Student: The target is a probable nicotinate-nucleotide adenylyltransferase from Clostridia, with this sequence: MKIGIFGGTFNPPHNGHLRLIETFADKLELDKVLVIPDKRPVHKICEDLALDSDRAELCRRTFTGKNYEVSTMEIDRDTDSYMIFTVNEILSKYKDAQLFLIIGSDMFLSFHKWYKYREIMKKCTLCVMSREDEDTVKALRSYAFSTLHIYMPSNEANGIIISPSSPLEISSTEIRQKISAGEDVSDVLTKEAYEFIKERGMYGYAKK

The starting binder is a nanobody: EVQLVESGGGLVQAGGSLRLSCVASGITIQYQTLAWYRQPPGNERDWVATITQWAPAYADSVKGRFTVSRDNAKNTLYLQMNSLEPEDTATYYCWDLRRSIWGQGTLVTVSS

Folding the sequences together gives this model.
């Protein structure tokens, strides 16, 4: 059974996130993608971070594909949450699963700072969404070698898959700024997610 | 509109130091993934260093000698280059990952 793992803050989730998991689900023929919103940090000031339950609901309204499942396992955890804990919990439920950790280029470029990242790599294939340009791919493969000590003679090697694709120029920060300014964002969110934001008055939305 | 403007290049002796600056406008760099690239004369553009909102990372050829940092108050990305070698001679570019926006470049020449 092939399971994708897609973590993030999702504040809000958007069509760029959806495009990312669709790309890898199709490429790898994933049986399931677990979408896992992260837990609010206890010791960090988080401007404009929506409630954990609201971010989970936005994920349910964004990631509606047949094989996508939103899990609150990180949100529900009593302690600080790290991806290795999430990976181990998934393996306890799906003992023979082949795990694919799906991340963006910016998160990959700091992967060496993730708690027990070497253990994560023993248990998961890293799936990195990249821009199609040669400079971006070169940076990702060079980072793998210099910082992770993993030689990549190609875009798929040694537990890492780099998938070059056309970028979607969307950020959650820009979406929040547009909503607060009264600008329409229906082109970058699902209808159901945007209606939830409006109903809840999230991100400074002025309800009529 | 987003703009990146590099400065601080010049001629330096081998073993010397330089600090490059990249002043950003149209974005707040604090949460952006930014990078330094360099293009040696007659060669392809090579990755030097990246800084994300969480951490920097470096190419092997510069690790331990170069440091990337940012000053959020000045909206400026820096590259501190120490122990410069003739092989470091290149035009250095600042780059924004998400928008694929390049600066104009600043030339660094390291003489032996």
């Amino acid at each position: 059974m092939k399971i994708g793992i897609f973590g993030g803050t999702f504040n809000p989730p958007h069509n760029g996130h959806l495009r990312l998991i669709e790309t890898f689900a199709d490429k790898l023929e994933l049986d399931k993608v677990l979408v896992i919103p992260d837990k609010r940090p206890v010791h960090k000031i988080c401007e404009d971070l929506a409630l954990d339950s609201d971010r989970a609901e936005l994920c349910r309204r964004t990631f509606t594909g047949k094989n996508y499942e939103v899990s609150t396992m990180e949100i529900d955890r009593d302690t600080d949450s790290y991806m290795i804990f999430t990976v181990n919990e998934i393996l306890s439920k799906y003992k023979d699963a082949q795990l694919f950790l799906i991340i963006g280029s910016d998160m990959f470029l700091s992967f060496h700072k993730w708690y027990k990242y070497r253990e994560i790599m023993k248990k998961c294939t890293l799936c990195v969404m990249s821009r199609e340009d040669e400079d971006t791919v070169k940076a990702l493969r060079s980072y793998a070698f210099s910082t992770l000590h993993i030689y990549m003679p190609s875009n798929e090697a040694n537990g890492i898959i780099i998938s070059p694709s056309s970028p979607l120029e969307i950020s959650s920060t820009e979406i929040r700024q547009k909503i607060s300014a009264g600008e329409d964002v229906s082109d970058v969110l699902t209808k159901e997610a945007y209606e939830f934001i409006k109903e809840r008055g999230m991100y400074g939305y002025a309800k009529k | 509109e987003v703009q990146l403007v590099e400065s601080g290049g010049g001629l330096v002796q081998a073993g010397g130091s330089l600090r490059l600056s990249c002043v950003a406008s149209g974005i707040t760099i604090q949460y952006q993934t930014l990078a330094w690239y360099r293009q040696p004369p007659g060669n392809e553009r090579d990755w030097v260093a990246t800084i994300t909102q969480w951490a920097p990372a470096y190419a092997d050829s510069v690790k331990g000698r170069f440091t990337v940092s940012r000053d959020n108050a000045k909206n400026t990305l820096y590259l501190q280059m120490n122990s410069l070698e003739p092989e470091d001679t290149a035009t250095y570019y600042c780059w924004d990952l998400r928008r694929s926006i390049w600066g104009q470049g600043t030339l660094v020449t390291v003489s032996s």

How does it sit on the target?

Tutor: All the structures and binding effects here are computed from a model's assessment of the interface, with none measured. Numbering runs sequentially along each chain, without an antibody scheme.

The nanobody lies against a mostly helical surface. Its CDR2 loop covers the target from Asp106 to Lys113 and reaches Tyr143 and Ser146. Its framework, including Tyr37, Asp46 and Trp47, runs along the target helix from Asp135 to Ser146. CDR3 meets the target's Ser105, Asp106 and Thr136 and forms salt bridges with Glu174.

Student: What does W95L do in CDR3?

Tutor: The variant is predicted to bind more weakly, so the starting design remains our baseline for comparison. The binder's Trp95 rests against the target's Thr136, and with leucine there the nanobody cannot be placed reliably. Leucine is also hydrophobic, but it probably cannot cover the surface that the broad indole ring does.

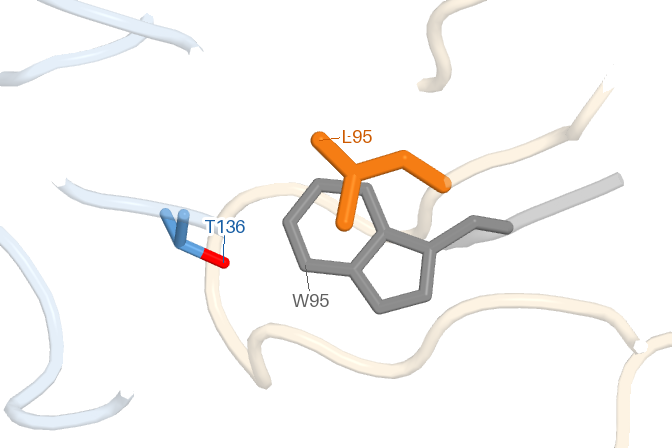
W95L beside the target's Thr136, with the old side chain in gray, the new one in orange and the target in blue. Each close-up shows one of several predicted models, with close polar atoms joined by dashes; a bond that most other predictions lack is treated as absent in the text.

Student: And L97M, in the same loop?

Tutor: That is a predicted gain, and it becomes the baseline. The binder's Leu97 lies against the target's Ser105 and Asp106. Methionine keeps those contacts and also reaches Leu109. Its longer, unbranched side chain seems able to extend to a hydrophobic partner that leucine misses.

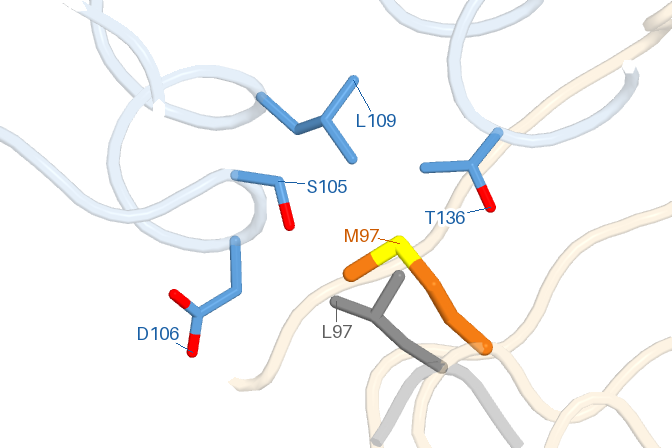
L97M with the target's Ser105, Asp106, Leu109 and Thr136.

Student: What about R98K, next door?

Tutor: Predicted binding is essentially unchanged, and the baseline keeps arginine. The binder's Arg98 forms a salt bridge with the target's Glu174. Lysine, though also positive, gives up that bridge, and the position instead makes a backbone hydrogen bond to the target's Arg131. Either the exchange is roughly even or the bridge contributes little.

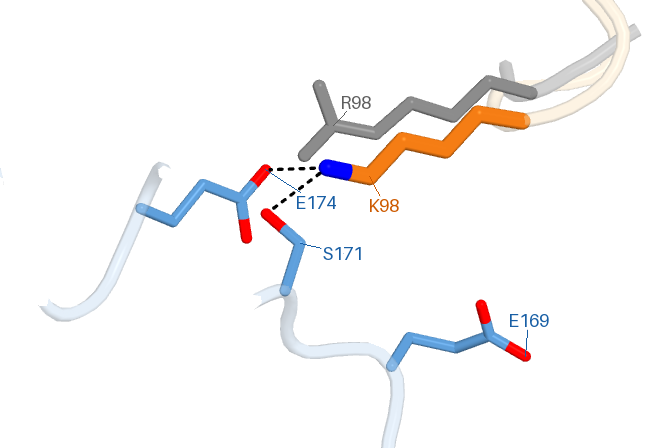
R98K near the target's Glu169, Ser171 and Glu174.

Student: How does M97K fare?

Tutor: It is strongly disfavored by the calculation, so Met97 stays. Methionine sits against the target's Ser105, Asp106 and Leu109, whereas the lysine variant has no dependable placement. You might expect lysine to pair with Asp106, but burying a charge means stripping away its water. That cost, beside the nonpolar Leu109, may outweigh any attraction.

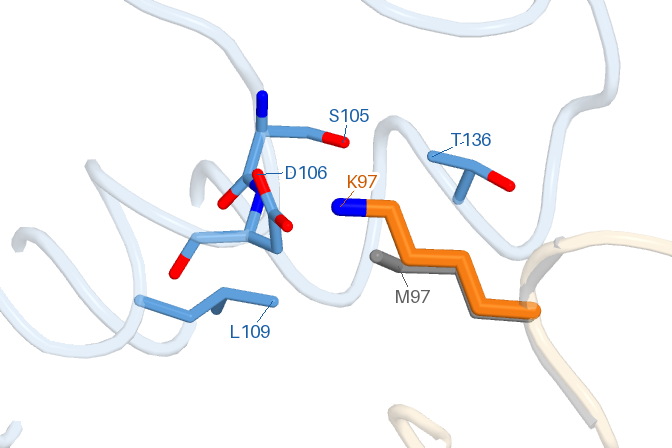
M97K laid onto the earlier design's pose, with the target's Ser105, Asp106, Leu109 and Thr136.

Student: A55F+S100G changes both CDR2 and CDR3. What happens?

Tutor: Predicted binding is much weaker, and neither mutation is kept. In the baseline, Ala55 contacts the target's Lys113, while Ser100 only grazes its Arg131. The variant yields no trustworthy complex. A phenyl ring could crowd the space alanine occupies, and glycine could loosen CDR3, but their effects cannot be separated here.

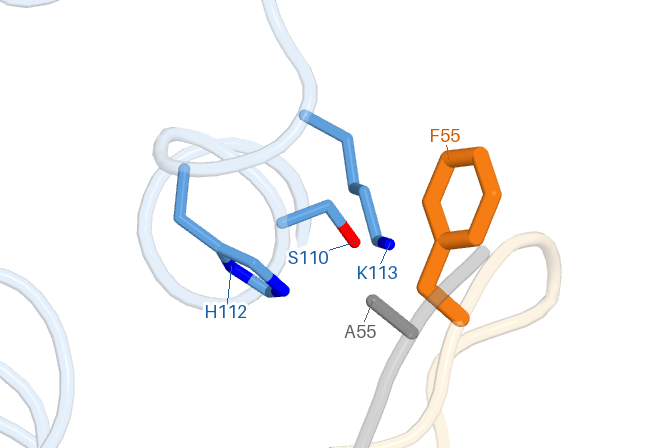
A55F with the target's Ser110, His112 and Lys113.

Student: Does A59T matter?

Tutor: It makes no appreciable difference to predicted binding, so Ala59 remains. Either residue at this CDR2 position just brushes the target's Ser146, which suggests that the extra hydroxyl and methyl groups find little to do. Elsewhere, the binder's Arg98 gains a backbone hydrogen bond to the target's Arg131, without an evident net benefit.

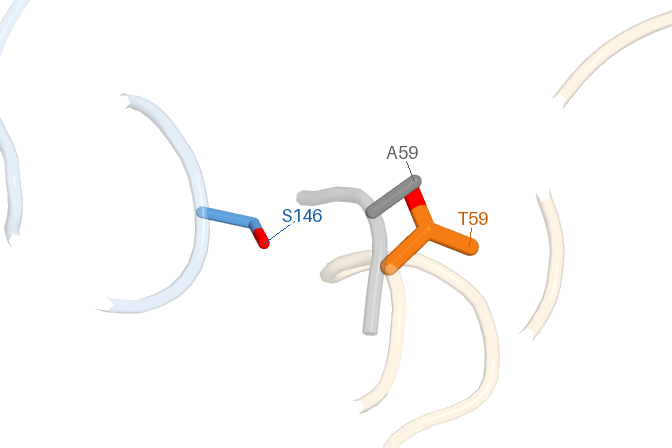
A59T beside the target's Ser146.

Student: What comes of T52A+A55S, both in CDR2?

Tutor: A large predicted loss, which leaves the baseline as it is. The binder's Thr52 leans on the target's Leu109 and hydrogen-bonds to Ser110, and alanine lacks the hydroxyl for that bond. Serine at 55 meanwhile adds a polar group where alanine meets the target's Lys113. The nanobody's position becomes uncertain, and this pair alone cannot tell us which mutation is responsible.

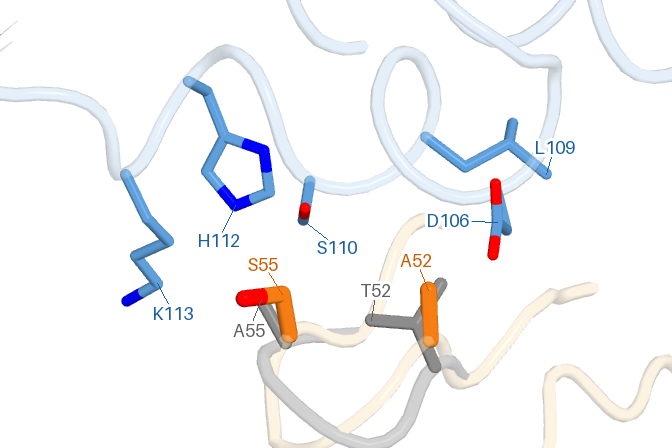
T52A+A55S with the target's Asp106, Leu109, Ser110, His112 and Lys113.

Student: Staying in CDR2, what about P56T?

Tutor: This variant is predicted to bind more tightly, so Thr56 joins Met97 in the baseline. Pro56 makes only glancing contact with the target's His112, while Thr56 forms a backbone hydrogen bond to it. The binder's Ala55 also settles against the target's Ser110. Proline restricts the backbone and has no amide hydrogen to donate, so the benefit may come from removing proline as much as from adding threonine.

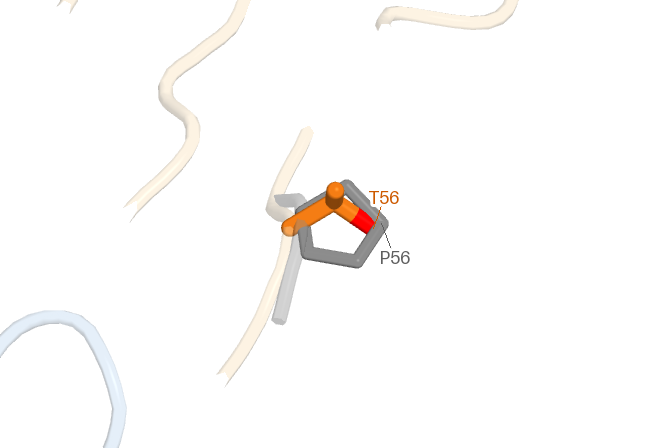
Close-up of P56T, with no target residue near enough to be drawn.

Student: Back in CDR3, how does M97I+R98V compare?

Tutor: It is predicted to bind far more weakly and is set aside. In the current baseline, Met97 touches the target's Ser105, Asp106, Leu109 and Thr136, and Arg98 has both its backbone bond to Arg131 and its bridge to Glu174. Ile97 merely skims the target's Leu109, Arg131 and Thr136, and Val98 hardly reaches Arg131 and Glu169.

Both new side chains branch close to the backbone, which may limit their reach or reshape the loop, though neither can be blamed individually. The binder's Thr33 gains contact with the target's Asp106, and its Arg99 gains a bridge to Glu174, but these do not compensate.

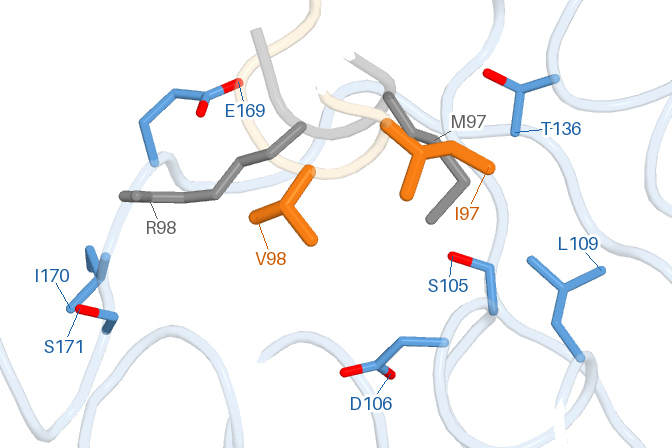
M97I+R98V among target residues including Ser105, Asp106, Leu109, Thr136 and Glu169.

Student: What does T52A do by itself?

Tutor: Predicted binding is far weaker, so threonine stays. Without the side chain that contacts the target's Leu109 and bonds to Ser110, no convincing arrangement of the complex emerges. Threonine's methyl and hydroxyl groups appear well matched to those adjacent nonpolar and polar partners. T52A could therefore account for the earlier loss with A55S, although that does not show that Ser55 is harmless.

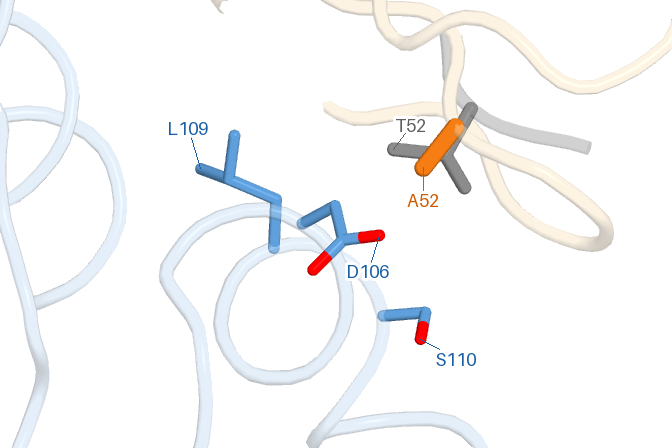
T52A with the target's Asp106, Leu109 and Ser110.

Student: And reversing a charge with R98D?

Tutor: The calculation strongly disfavors it, and the baseline holds. The binder's Arg98 engages the target's Arg131 and Glu174, but with aspartate the binding mode is unresolved. Lysine loses the Glu174 bridge at no clear cost, so a missing bridge is an unlikely explanation on its own. More plausibly, a negative charge is repelled by the target's nearby Glu169 and Glu174.

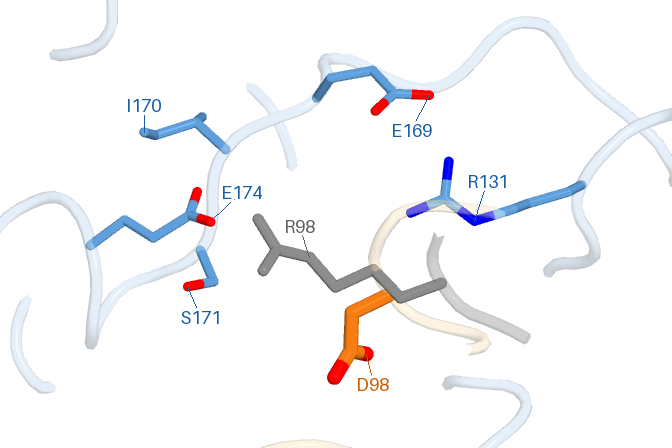
R98D with the target's Arg131, Glu169, Ile170, Ser171 and Glu174.

Student: What is the result for A55G+M97F?

Tutor: It brings a large predicted loss, and neither mutation carries forward. Ala55 fits against the target's Ser110 and Lys113, while glycine retains only faint contact with Ser110. Phe97 still meets the target's Ser105, Leu109 and Thr136 and adds a backbone hydrogen bond to Arg131, but loses Asp106. A looser CDR2 or an awkwardly rigid ring could contribute, though these contacts do not fully explain so large a drop.

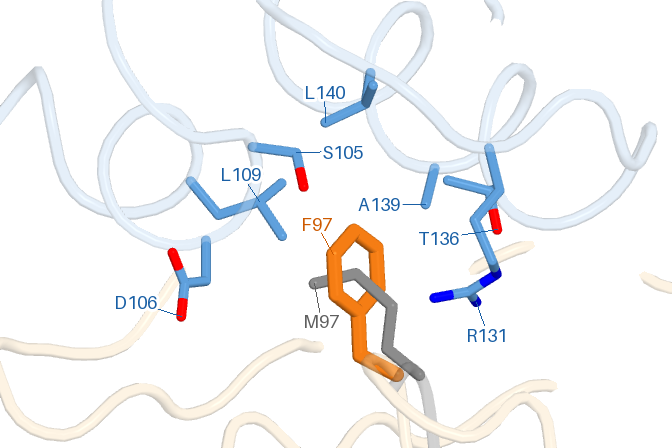
M97F among target residues including Ser105, Asp106, Leu109, Arg131 and Thr136.

Student: How about A55L+R98H?

Tutor: That variant is predicted to bind much more weakly and is dropped. Its placement is too uncertain to read new contacts from. Leucine may be too bulky where Ala55 meets the target's Ser110 and Lys113. Histidine, shorter than arginine and mostly neutral, may sit differently by the target's Arg131 and Glu174. Each replacement of Ala55 so far comes with another mutation, so the case for alanine is only suggestive.

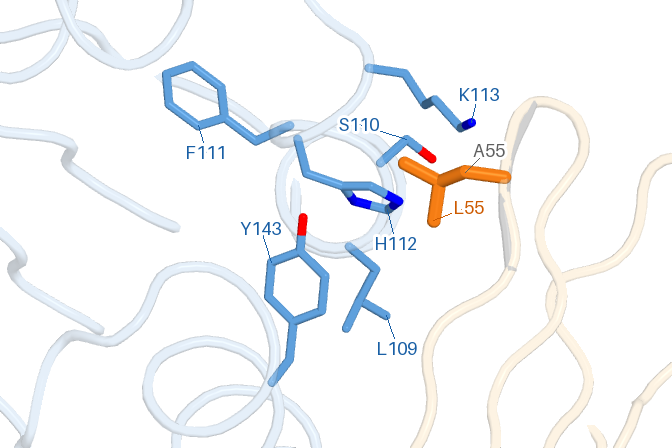
A55L laid onto the earlier design's pose, with the target's Leu109 through Lys113 and Tyr143.

Student: What does A57G do in CDR2?

Tutor: It causes a large predicted loss, so Ala57 is retained. Alanine's methyl group lies against the target's Tyr143, and without it the nanobody finds no well-defined position. Glycine both removes that nonpolar contact and frees the backbone, and either effect could unsettle this part of the interface.

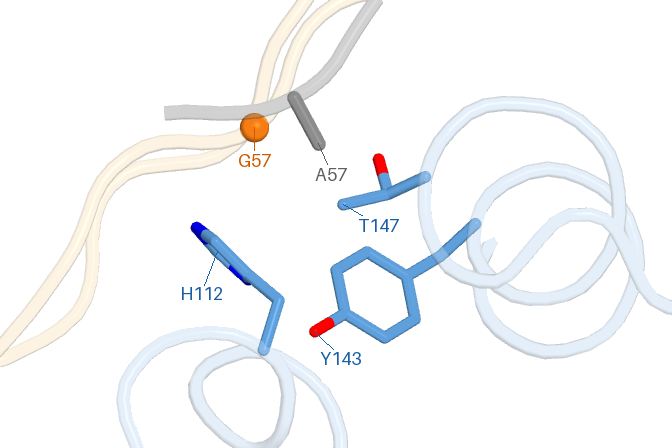
A57G with the target's His112, Tyr143 and Thr147.

Student: And R98S+S100N in CDR3?

Tutor: Predicted binding is stronger, and both mutations enter the baseline. Ser98 gives up arginine's bridge to the target's Glu174 and its backbone bond to Arg131, which it now scarcely contacts. However, where Ser100 only brushes the target's Arg131 and Asp133, Asn100 lies against Arg131 and hydrogen-bonds to it. An amide oxygen is a good acceptor for arginine.

The binder's Met97 also gains a backbone bond to Arg131 while leaving the target's Ser105 and Asp106, and its Tyr37 gains a hydrogen bond to the backbone of the target's Ala139. CDR3 seems to resettle around Arg131, but the credit belongs to the pair, since neither mutation appears alone.

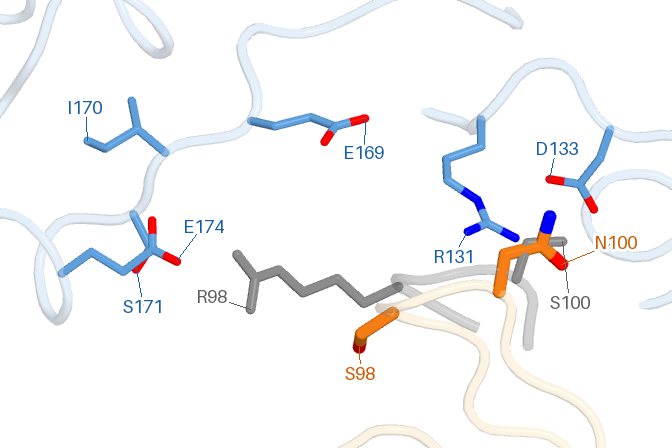
R98S+S100N with target residues including Arg131, Asp133, Glu169 and Glu174.

Student: What happens with T52K?

Tutor: It is heavily disfavored by the calculation, so the baseline stands. Here the binder's Thr52 hydrogen-bonds to the target's Ser110, and the lysine variant has no reliable fit. Lysine can donate hydrogen bonds, but its charged tip lies much farther from the backbone. Together with T52A, this suggests that the site suits a compact side chain with a hydroxyl.

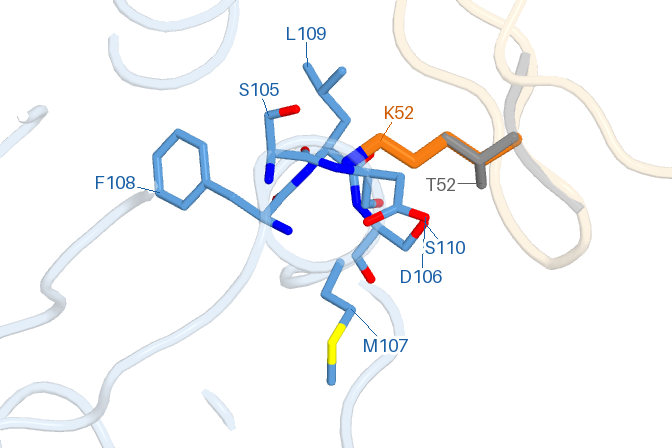
T52K laid onto the earlier design's pose, with the target's Ser105 through Ser110.

Student: Which design comes out best overall?

Tutor: The one carrying P56T+L97M+R98S+S100N, which is predicted to bind far more tightly than the start and has a confidently modelled interface. Its sequence is: EVQLVESGGGLVQAGGSLRLSCVASGITIQYQTLAWYRQPPGNERDWVATITQWATAYADSVKGRFTVSRDNAKNTLYLQMNSLEPEDTATYYCWDMSRNIWGQGTLVTVSS

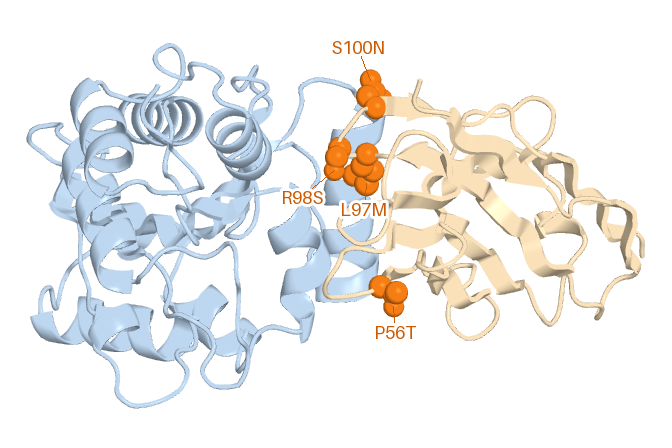
The whole final complex, with the target in pale blue, the binder in pale orange and the side chains that differ from the start as orange spheres.

Student: So what does this target want from a binder?

Tutor: The predictions favor a broad contact along its helices, supported by both CDR2 and CDR3. In the framework, Trp47 covers the target's Ala139, Ser142 and Tyr143, Tyr37 and Trp102 meet its Asp135, and the acidic Glu44 and Asp46 pair with its Lys138. These binder positions are never varied, so their importance is inferred from the structure alone.

In CDR2, the calculation favors threonine at 52 for the target's Ser110, alanine at 57 against its Tyr143, and threonine over proline at 56 for a backbone bond to its His112. Alanine at 55 is a reasonable choice on weaker evidence. In CDR3, it favors a broad aromatic at 95 by the target's Thr136, flexible, nonpolar methionine at 97 against its Leu109, and the neutral polar pair Ser98 and Asn100 by its Arg131. The salt bridge from position 98 appears dispensable.

The changes to avoid, according to the predictions, are alanine or lysine at 52, glycine at 57, leucine at 95, lysine at 97 and a negative charge at 98.